Client: The target is a rhodanese domain-containing protein from Bacillota, possibly just one domain of it: MNTISIYELKKISSPIIIDIRDNYSYSISHVKNAINIPYYNLLNNYSHYLNKNKRYYLYCEEGKQSLEISKRLNAFGYDTLSITGGFISFK

The starting antibody Fv is: VH: EVQLVESGGSVVQPGRALRLSCAASGITLSSYVMYWVRQAPGKGLEWLGYINPGSSSTYYADSVKGRFTISRDNSKNTLYLQMNSLRIEDTAVYYCAKEQFDPELKAVYSDVWGQGTTVTVSS VL: QSVLTQPRSVSGSPGQSVTISCTGTSSDVWIDYPFSWYQQHPGKAPKFMIYDDRFRSSGVPDRFSGSKSGNTASLIISGLQAEDEADYYCSSVDENDLRVFGGGTQLTVL

Here is the predicted structure of the unmutated complex.
């Protein structure tokens, strides 16, 4: 499973949320407590940022790029879910 | 030292057009998001819209969308506001403002403002 | 119409502290909307004071500070001086990430 809806995400206590948009987009507005790790930084250096013993919830603007990278990370043994609809779905 | 200087404000009749200029010095204007802001007499500040660097895509507040156009001339390092179909409620001081992005702090703000130019729309 | 609500006016005496509030109308619990603050003296352009809720712009005295709780931002001015008499505007973004100003607060120093 590679996706989660915002409705199911809201039921999780203290989720670790990663915003994979660029720094500028994050600076305008973002999900509260989200950690900003832009897509290419995460893709190129995921072992620096992520722990295989933790679950991470990823979002981009619309959900497509976060789904792509979530599938790649999980193939390497990480535990990630893409937030369906991305940042737009929280508005 | 970064400076923005607006010009082109005047007294015009309703239905007419007017173009404002914002000349920049100390920066390359095309490298920044640039805003127009206005303030009607005795009223608060209103963001009107902006133009992005590079792509030059623009965005407008609903109050002016379809009537106002933001553009820039990179060779003159000048931002423009084309105002068409002017109305009495467009009477205001018009400011241009520069956006600053701090990637380390992950913060965006408008750090440099011009002095303003006054537009009066009256019959 | 402003989606950011500020008191129309506040007042204080020299040396005292005043707080100017700015409340957003969005009830979205999940999105962090950063606030900034601008000072405007009569006949002058706005001056950028506070960004990202609490950081002072270069050259702004440390008696100006900012904070945020929920959807309410606060500008706190301590050690009030006569020159602080001005209009103060908060600014943030709306749900479409377009900038918005509060209605402004007139500060009077008595």
């Amino acid at each position: 499973m590679n996706t989660i809806s915002i409705y199911e995400l809201k039921k999780i206590s203290s989720p670790i949320i990663i915003d994979i948009r660029d720094n500028y987009s994050y600076s305008i507005s973002h999900v509260k407590n989200a950690i900003n790790i832009p897509y290419y930084n995460l893709l190129n250096n995921y072992s620096h940022y992520l722990n295989k013993n933790k679950r991470y919830y990823l979002y981009c603007e619309e959900g497509k790029q976060s789904l792509e990278i979530s599938k790649r990370l999980n193939a390497f043994g990480y535990d990630t879910l893409s937030i369906t609809g991305g940042f737009i779905s929280f508005k | 030292e970064v400076q923005l200087v607006e010009s082109g404000g005047s007294v015009v009749q309703p239905g007419r057009a007017l173009r404002l200029s914002c000349a920049a010095s100390g920066i390359t204007l095309s490298s920044y998001v640039m805003y127009w802001v206005r303030q009607a007499p005795g009223k608060g500040l209103e963001w009107l819209g902006y133009i992005n660097p590079g792509s030059s895509s623009t965005y407008y507040a609903d109050s002016v969308k379809g009537r106002f156009t933001i553009s820039r001339d990179n060779s003159k390092n000048t931002l423009y506001l084309q105002m068409n179909s002017l109305r009495i409620e467009d009477t205001a001081v018009y400011y241009c403002a520069k956006e600053q992005f701090d990637p380390e702090l992950k913060a965006v703000y408008s750090d440099v403002w011009g002095q303003g130019t006054t537009v009066t729309v009256s019959s | 119409q402003s989606v950011l609500t500020q008191p129309r006016s506040v007042s204080g005496s020299p040396g005292q502290s005043v707080t100017i509030s700015c409340t957003g109308t969005s009830s979205d619990v999940w999105i962090d909307y950063p606030f900034s603050w601008y000072q405007q003296h009569p006949g002058k352009a706005p001056k950028f004071m506070i960004y990202d809720d609490r950081f002072r712009s270069s050259g702004v005295p440390d008696r100006f500070s900012g904070s945020k709780s929920g959807n309410t931002a606060s500008l706190i001015i301590s050690g009030l001086q006569a020159e602080d008499e001005a209009d103060y505007y908060c600014s943030s973004v709306d749900e479409n990430d377009l900038r918005v100003f509060g209605g402004g607060t007139q500060l009077t120093v008595l």

Where do they meet?

Consultant: Heavy-chain CDR-H3 lies against the target helix bearing Tyr24 and Ser27. Light-chain CDR-L1 follows the target's Ser29 to Lys32 loop and reaches Leu9, Lys10, Phe87 and Phe90, while CDR-L3 meets target Ile28 and Lys91. Numbering is sequential along each chain. All structures and binding effects here come from prediction, not laboratory measurement.

Client: What happens to binding with light-chain Val93His?

Consultant: It is predicted to improve, so this mutant becomes the parent, the best design so far. Histidine rests on target Ile28 as valine does. Heavy-chain Lys106 picks up target Asn23, but CDR-H3 loses its Ile28 contact and its backbone hydrogen bonds to Ser27. These contacts don't explain the gain.

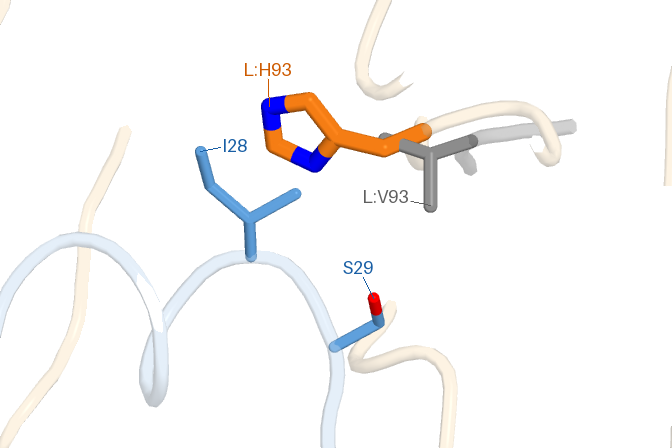
Light-chain Val93His near target Ile28 and Ser29, with the old side chain gray, the new one orange and the target blue. Each close-up shows one of several predicted models, with close polar atoms joined by dashes; only those that persist from model to model count as bonds in the text.

Client: Does light-chain Tyr33Trp with Asp97Gly tend to improve or spoil binding?

Consultant: It tends to spoil it in the model, so the parent stays. Tryptophan keeps tyrosine's contact with target Ser29. Glycine gives up the salt bridge to target Lys91 and most contact with Ile28. Either mutation could be responsible.

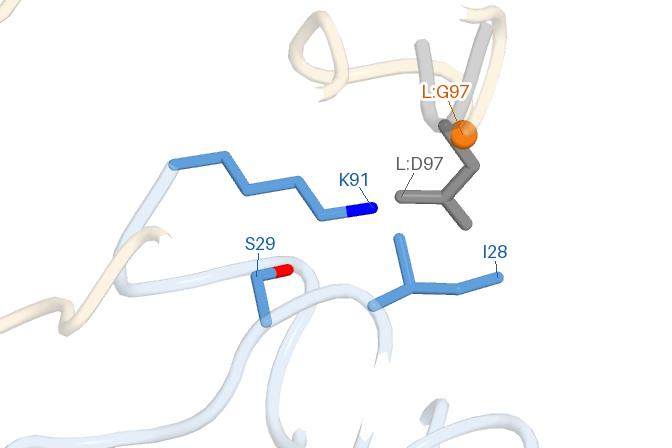
Light-chain Asp97Gly near target Ile28, Ser29 and Lys91.

Client: Could heavy-chain Val33Asn with light-chain Asp32Asn boost binding?

Consultant: Yes, a boost is predicted, and both carry forward. In CDR-H1, valine only grazes target Tyr24, whereas asparagine's amide hydrogen-bonds to it. Light-chain Asn32 keeps aspartate's contacts with target His30 and Lys32. The new bond is a plausible cause, though it isn't isolated.

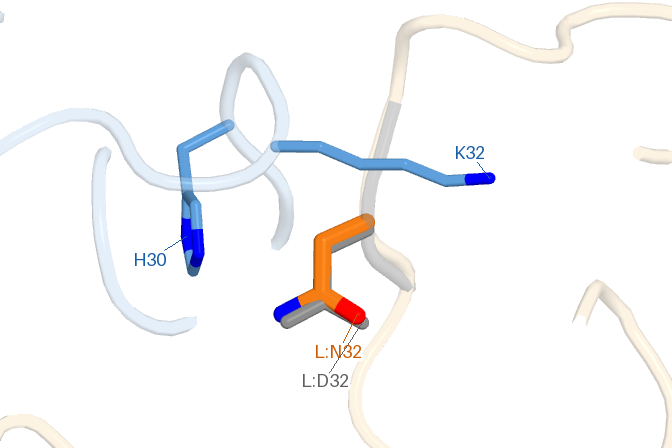
Light-chain Asp32Asn beside target His30 and Lys32.

Client: What if we go with light-chain Asn32Asp and Asp97Gly?

Consultant: Predicted binding is roughly unchanged, and the parent stays. Position 32 keeps its contacts, while glycine again forfeits the salt bridge to target Lys91. Heavy-chain Lys106 gains a hydrogen bond to target Asn36, and Val108 leaves target Tyr24 and Ser27. The salt bridge looks dispensable here, which casts suspicion on the earlier Tyr33Trp.

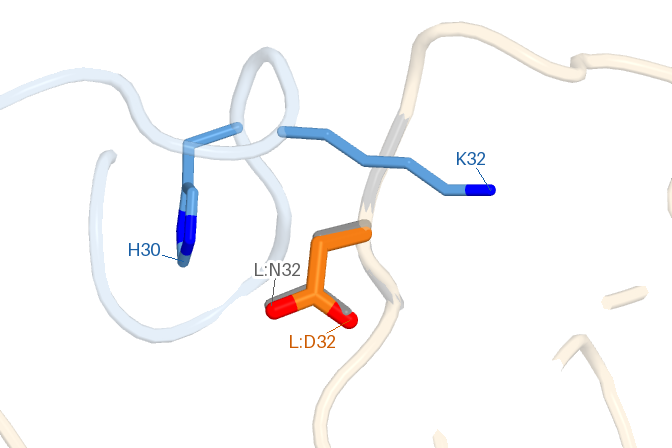
Light-chain Asn32Asp beside target His30 and Lys32.

Client: Does heavy-chain Phe101Ile with light-chain Asp28Ala and Trp30Lys help or hurt?

Consultant: It hurts predicted binding badly, so none is kept. The mutant has no reliable placement on the target. In the parent, Phe101 covers target Asn23, Tyr24 and Ser27, Trp30 lies against Leu9, Lys10, Val31 and Phe90, and Asp28 only brushes the target. Losing both aromatic side chains may remove too much buried surface.

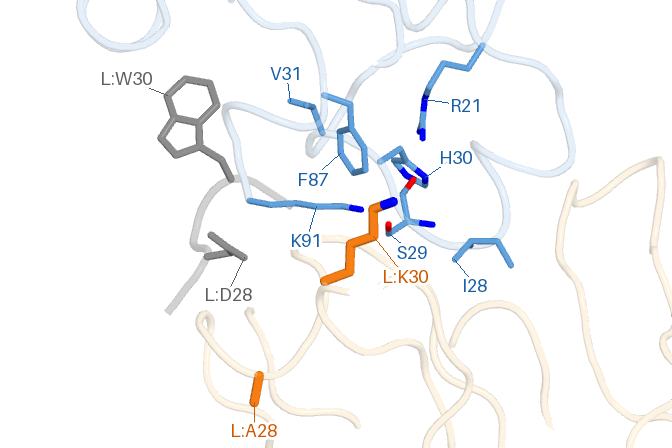
Light-chain Trp30Lys and Asp28Ala, laid onto the parent's pose, near target Val31, Phe87 and Lys91.

Client: Could light-chain Val29Asp, Asn32Phe and Phe35Lys strengthen binding?

Consultant: Yes, the model favors them, giving a new parent. Asp29 keeps the backbone hydrogen bond to target Lys32, whose positive charge may suit it. Phe32 loses a side-chain hydrogen bond to target His30 but keeps the backbone pairing and still lies against His30 and Lys32. Position 35 has no lasting contact either way. Light-chain framework Tyr51 gains a hydrogen bond to target Ser27's backbone. No single mutation can take the credit.

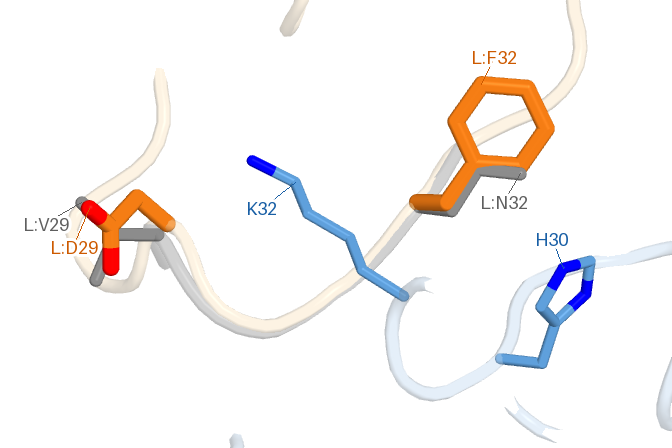
Light-chain Asn32Phe and Val29Asp beside target His30 and Lys32.

Client: What happens with heavy-chain Glu99Asp and light-chain Asp28Ser?

Consultant: Little changes in the prediction, so the parent stands. The shorter Asp99 loses glutamate's hydrogen bond and packing with target Tyr24. Ser28 bonds to target Phe90's backbone and touches Lys91, while light-chain Trp30 loses target Val31. The effects may cancel, or may all be small.

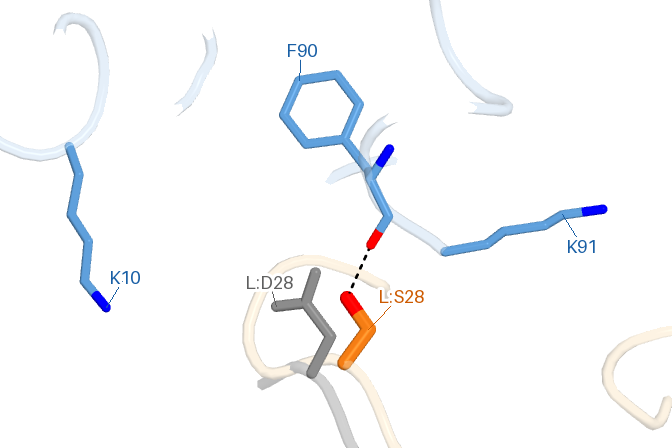
Light-chain Asp28Ser near target Lys10, Phe90 and Lys91.

Client: Does heavy-chain Pro103Val with light-chain Pro34Gln improve or spoil binding?

Consultant: It is expected to spoil it, and both are dropped. Position 103 skims target Asn23 either way, and Gln34 settles against target Ser27, which proline only brushes. However, heavy-chain Lys106 loses target Asn23 and its bond to Asn36's backbone, and Val108 loses Ser27. Proline restricts the backbone, so one or both may help shape their loops.

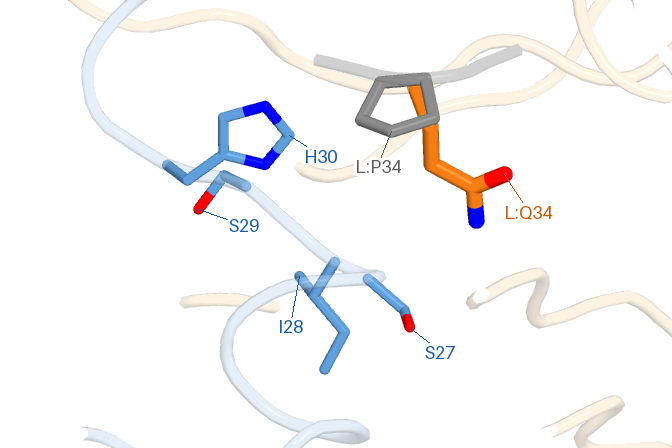
Light-chain Pro34Gln near target Ser27, Ile28, Ser29 and His30.

Client: Could light-chain Ile31Trp boost binding?

Consultant: No, predicted binding falls sharply, and the parent remains. Isoleucine sits against target Phe87, Phe90 and Lys91. Tryptophan keeps both phenylalanines, loses Lys91, spreads onto Ser29, His30 and Val31, and hydrogen-bonds to Ser29. Despite the added contacts, the ring is probably too bulky for this spot.

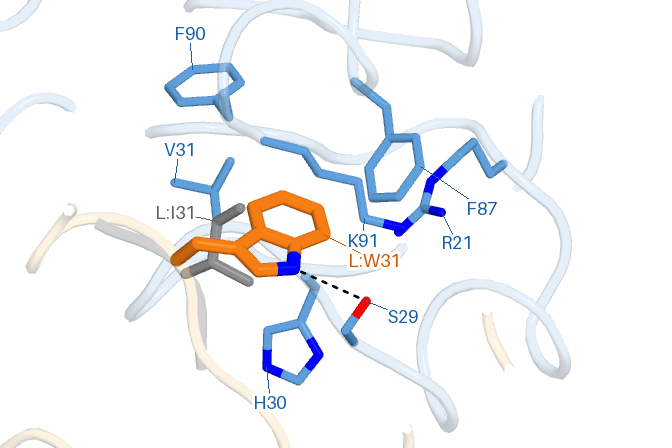
Light-chain Ile31Trp among target Ser29, His30, Val31, Phe87, Phe90 and Lys91.

Client: What about heavy-chain Pro103Ile with light-chain Asp29Glu and Trp30Thr?

Consultant: Modelled binding gets weaker, so we keep the parent. Ile103 gains packing on target Asn23, but Glu29 loses the backbone bond to Lys32. Thr30 keeps its backbone pairing and target Lys10, yet gives up Leu9, Val31 and Phe90. Light-chain Phe32 and Tyr51 and heavy-chain Lys106 also shed contacts. Uncovering that hydrophobic patch is a plausible cost.

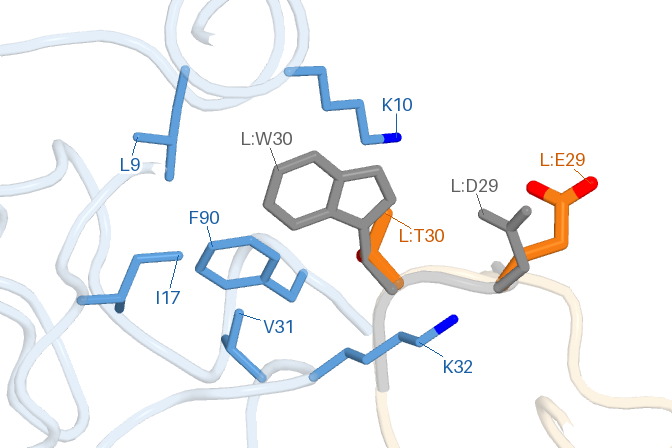
Light-chain Trp30Thr and Asp29Glu near target Leu9, Lys10, Val31, Lys32 and Phe90.

Client: Do light-chain Asp28Ser and Asp29Ser tend to help or hurt?

Consultant: Neither, by prediction, so they aren't adopted. Ser28 again bonds to target Phe90's backbone, and light-chain Trp30 again loses target Val31. Ser29 preserves the backbone bond to target Lys32, suggesting that position 29 doesn't need a negative charge.

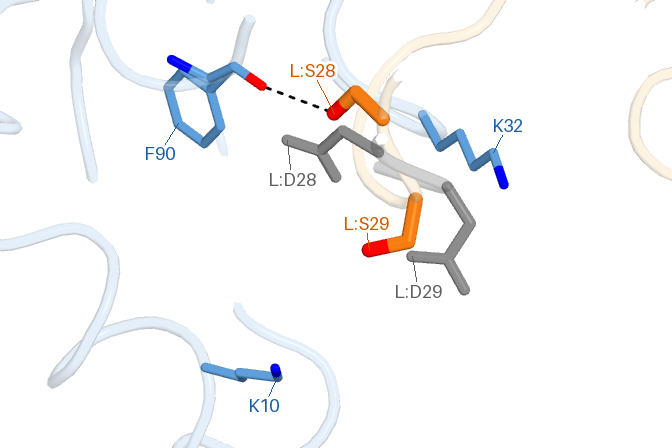
Light-chain Asp28Ser and Asp29Ser near target Lys10, Lys32 and Phe90.

Client: Could heavy-chain Phe101Leu with light-chain Ile31Tyr tighten binding?

Consultant: No, it is expected to be far weaker, and the parent stays. Leu101 still meets target Asn23 and Tyr24, and Tyr31 still meets Phe87, Phe90 and Lys91. Heavy-chain Lys106 loses its bond to target Asn36, and light-chain Trp30 loses target Val31. Another large ring at 31 fits the crowding idea, but Leu101 may contribute.

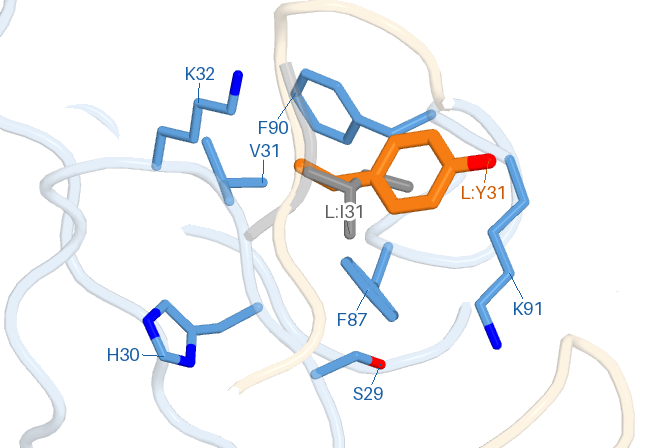
Light-chain Ile31Tyr near target Phe87, Phe90 and Lys91.

Client: What happens if we make light-chain Phe32Asn and Tyr51Glu?

Consultant: Predicted binding is about the same, so neither carries forward. Asn32 keeps the backbone pairing with target His30 and regains the side-chain bond, while Glu51 loses the bond to target Ser27. Unless these offset each other, neither aromatic ring seems essential.

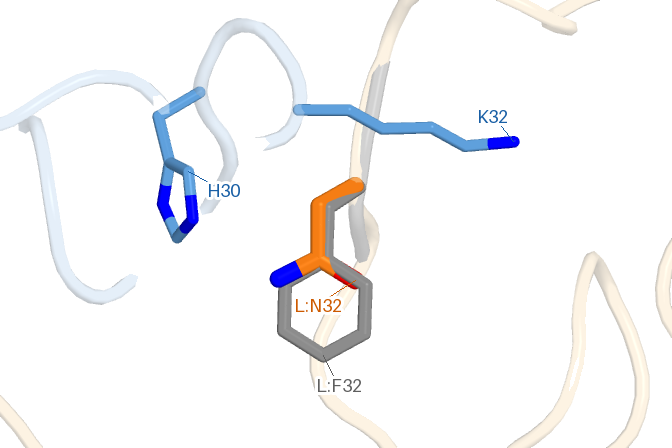
Light-chain Phe32Asn beside target His30 and Lys32.

Client: Does light-chain Trp30Glu with Tyr51Asn improve or spoil binding?

Consultant: It spoils it severely in the model, leaving the parent in place. The antibody shifts, neither new residue holds a contact, and CDR-H3 loses some packing on target Asn23 and Ser27. Since losing Tyr51 is tolerated in the previous mutant, the likelier cause is putting a charge where tryptophan covers target Leu9, Val31 and Phe90.

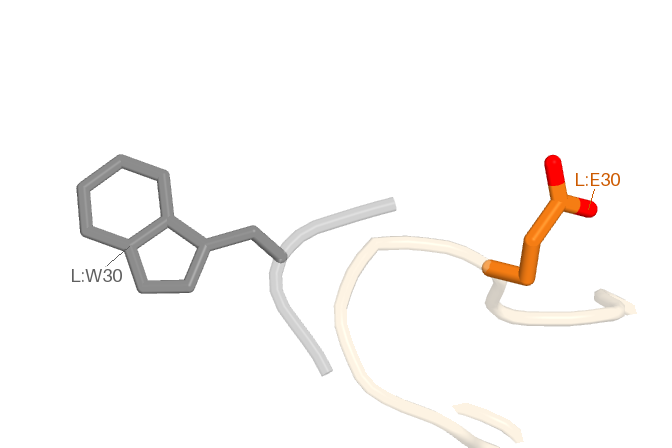
Light-chain Trp30Glu, with the parent laid onto the mutant's pose and no target residue near enough to draw.

Client: Could light-chain Tyr33Phe boost binding?

Consultant: No, computed binding stays level, and tyrosine is retained. Phenylalanine rests on target Ser29 just as tyrosine does, so the hydroxyl appears to add little.

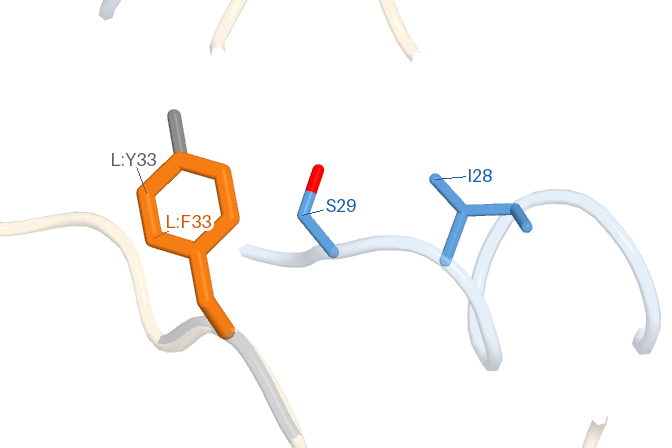
Light-chain Tyr33Phe near target Ile28 and Ser29.

Client: What does light-chain Ile31Val do?

Consultant: Very little to predicted binding, so isoleucine stays. Valine loses target Lys91 but keeps Phe87 and Phe90. A compact, branched hydrophobic side chain seems to be enough against those rings.

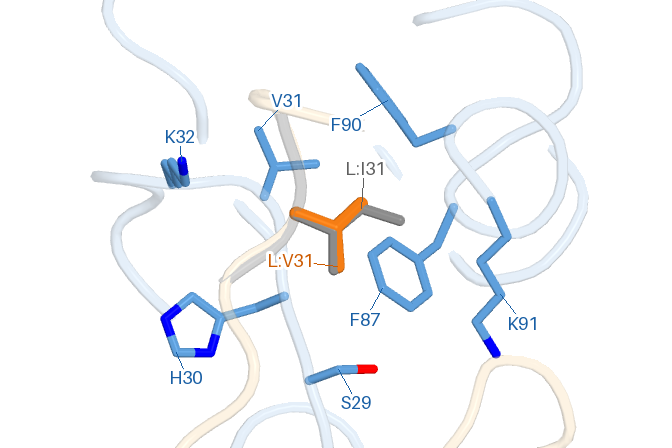
Light-chain Ile31Val near target Phe87, Phe90 and Lys91.

Client: Does heavy-chain Phe101Leu with light-chain Asp29Lys help or hurt?

Consultant: It hurts greatly in the prediction, and both are discarded. No dependable pose emerges, so there are no new contacts to read. Lys29 might repel target Lys32, and leucine lacks the flat ring that phenylalanine lays against target Asn23 and Tyr24. The two effects can't be separated.

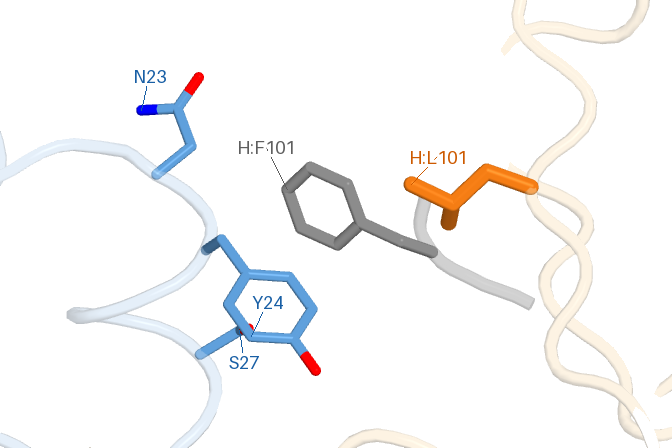
Heavy-chain Phe101Leu, laid onto the parent's pose, near target Asn23, Tyr24 and Ser27.

Client: Could light-chain Asp28Phe with Glu95Arg strengthen binding?

Consultant: No, predicted binding drops steeply, and the parent stands. The model cannot place this mutant with confidence. In the parent, Asp28 grazes target Lys10 and Phe90, and Glu95's backbone bonds to target Lys91. Arginine may be repelled by that lysine, or phenylalanine may crowd the edge of the site.

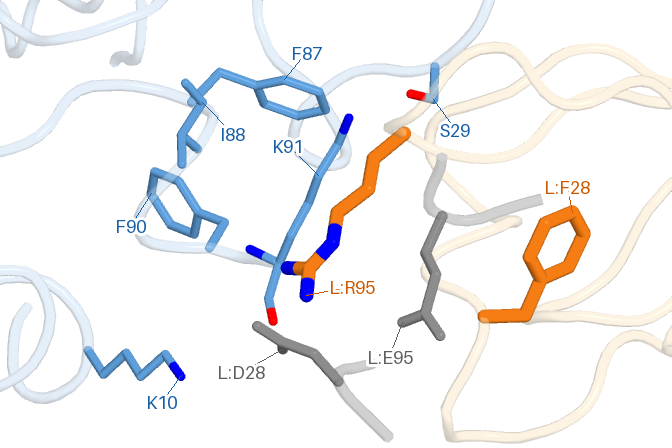
Light-chain Glu95Arg and Asp28Phe, laid onto the parent's pose, near target Lys10, Phe90 and Lys91.

Client: Which design is best overall?

Consultant: The one carrying heavy-chain Val33Asn and light-chain Val29Asp, Asp32Phe, Phe35Lys and Val93His. It has a confidently modelled interface and is predicted to bind far better than the start: VH: EVQLVESGGSVVQPGRALRLSCAASGITLSSYNMYWVRQAPGKGLEWLGYINPGSSSTYYADSVKGRFTISRDNSKNTLYLQMNSLRIEDTAVYYCAKEQFDPELKAVYSDVWGQGTTVTVSS VL: QSVLTQPRSVSGSPGQSVTISCTGTSSDDWIFYPKSWYQQHPGKAPKFMIYDDRFRSSGVPDRFSGSKSGNTASLIISGLQAEDEADYYCSSHDENDLRVFGGGTQLTVL

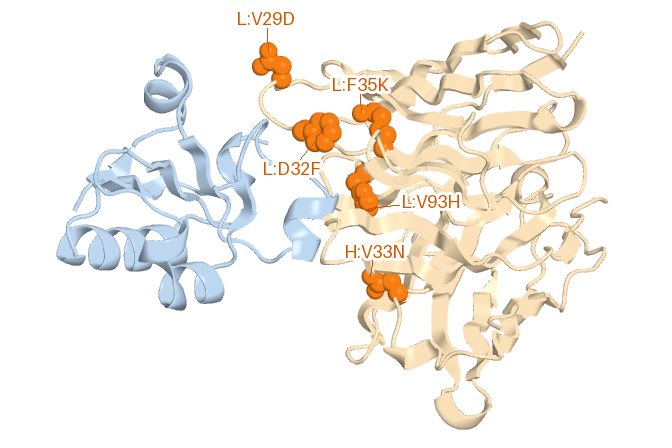
The final complex, with the target pale blue, the antibody pale orange and side chains that differ from the start as orange spheres.

Client: So what does this target want from a binder?

Consultant: The predictions favor a CDR-L1 whose backbone pairs with target His30 and Lys32, with light-chain Trp30 covering Leu9, Val31 and Phe90, and a compact isoleucine or valine at 31 against Phe87 and Phe90. They favor light-chain His93 beside target Ile28, and accept aspartate or serine at light-chain 29, phenylalanine or asparagine at 32, and tyrosine or phenylalanine at 33.

Around target Tyr24, they favor heavy-chain Asn33 as a hydrogen-bond partner and Phe101 for packing, although neither is changed alone.

The clearest thing to avoid is bulk at light-chain 31. On evidence from combined mutations, the predictions also disfavor replacing light-chain Trp30 or Pro34, replacing heavy-chain Pro103, and putting positive charges at light-chain 29 or 95, next to the target's lysines.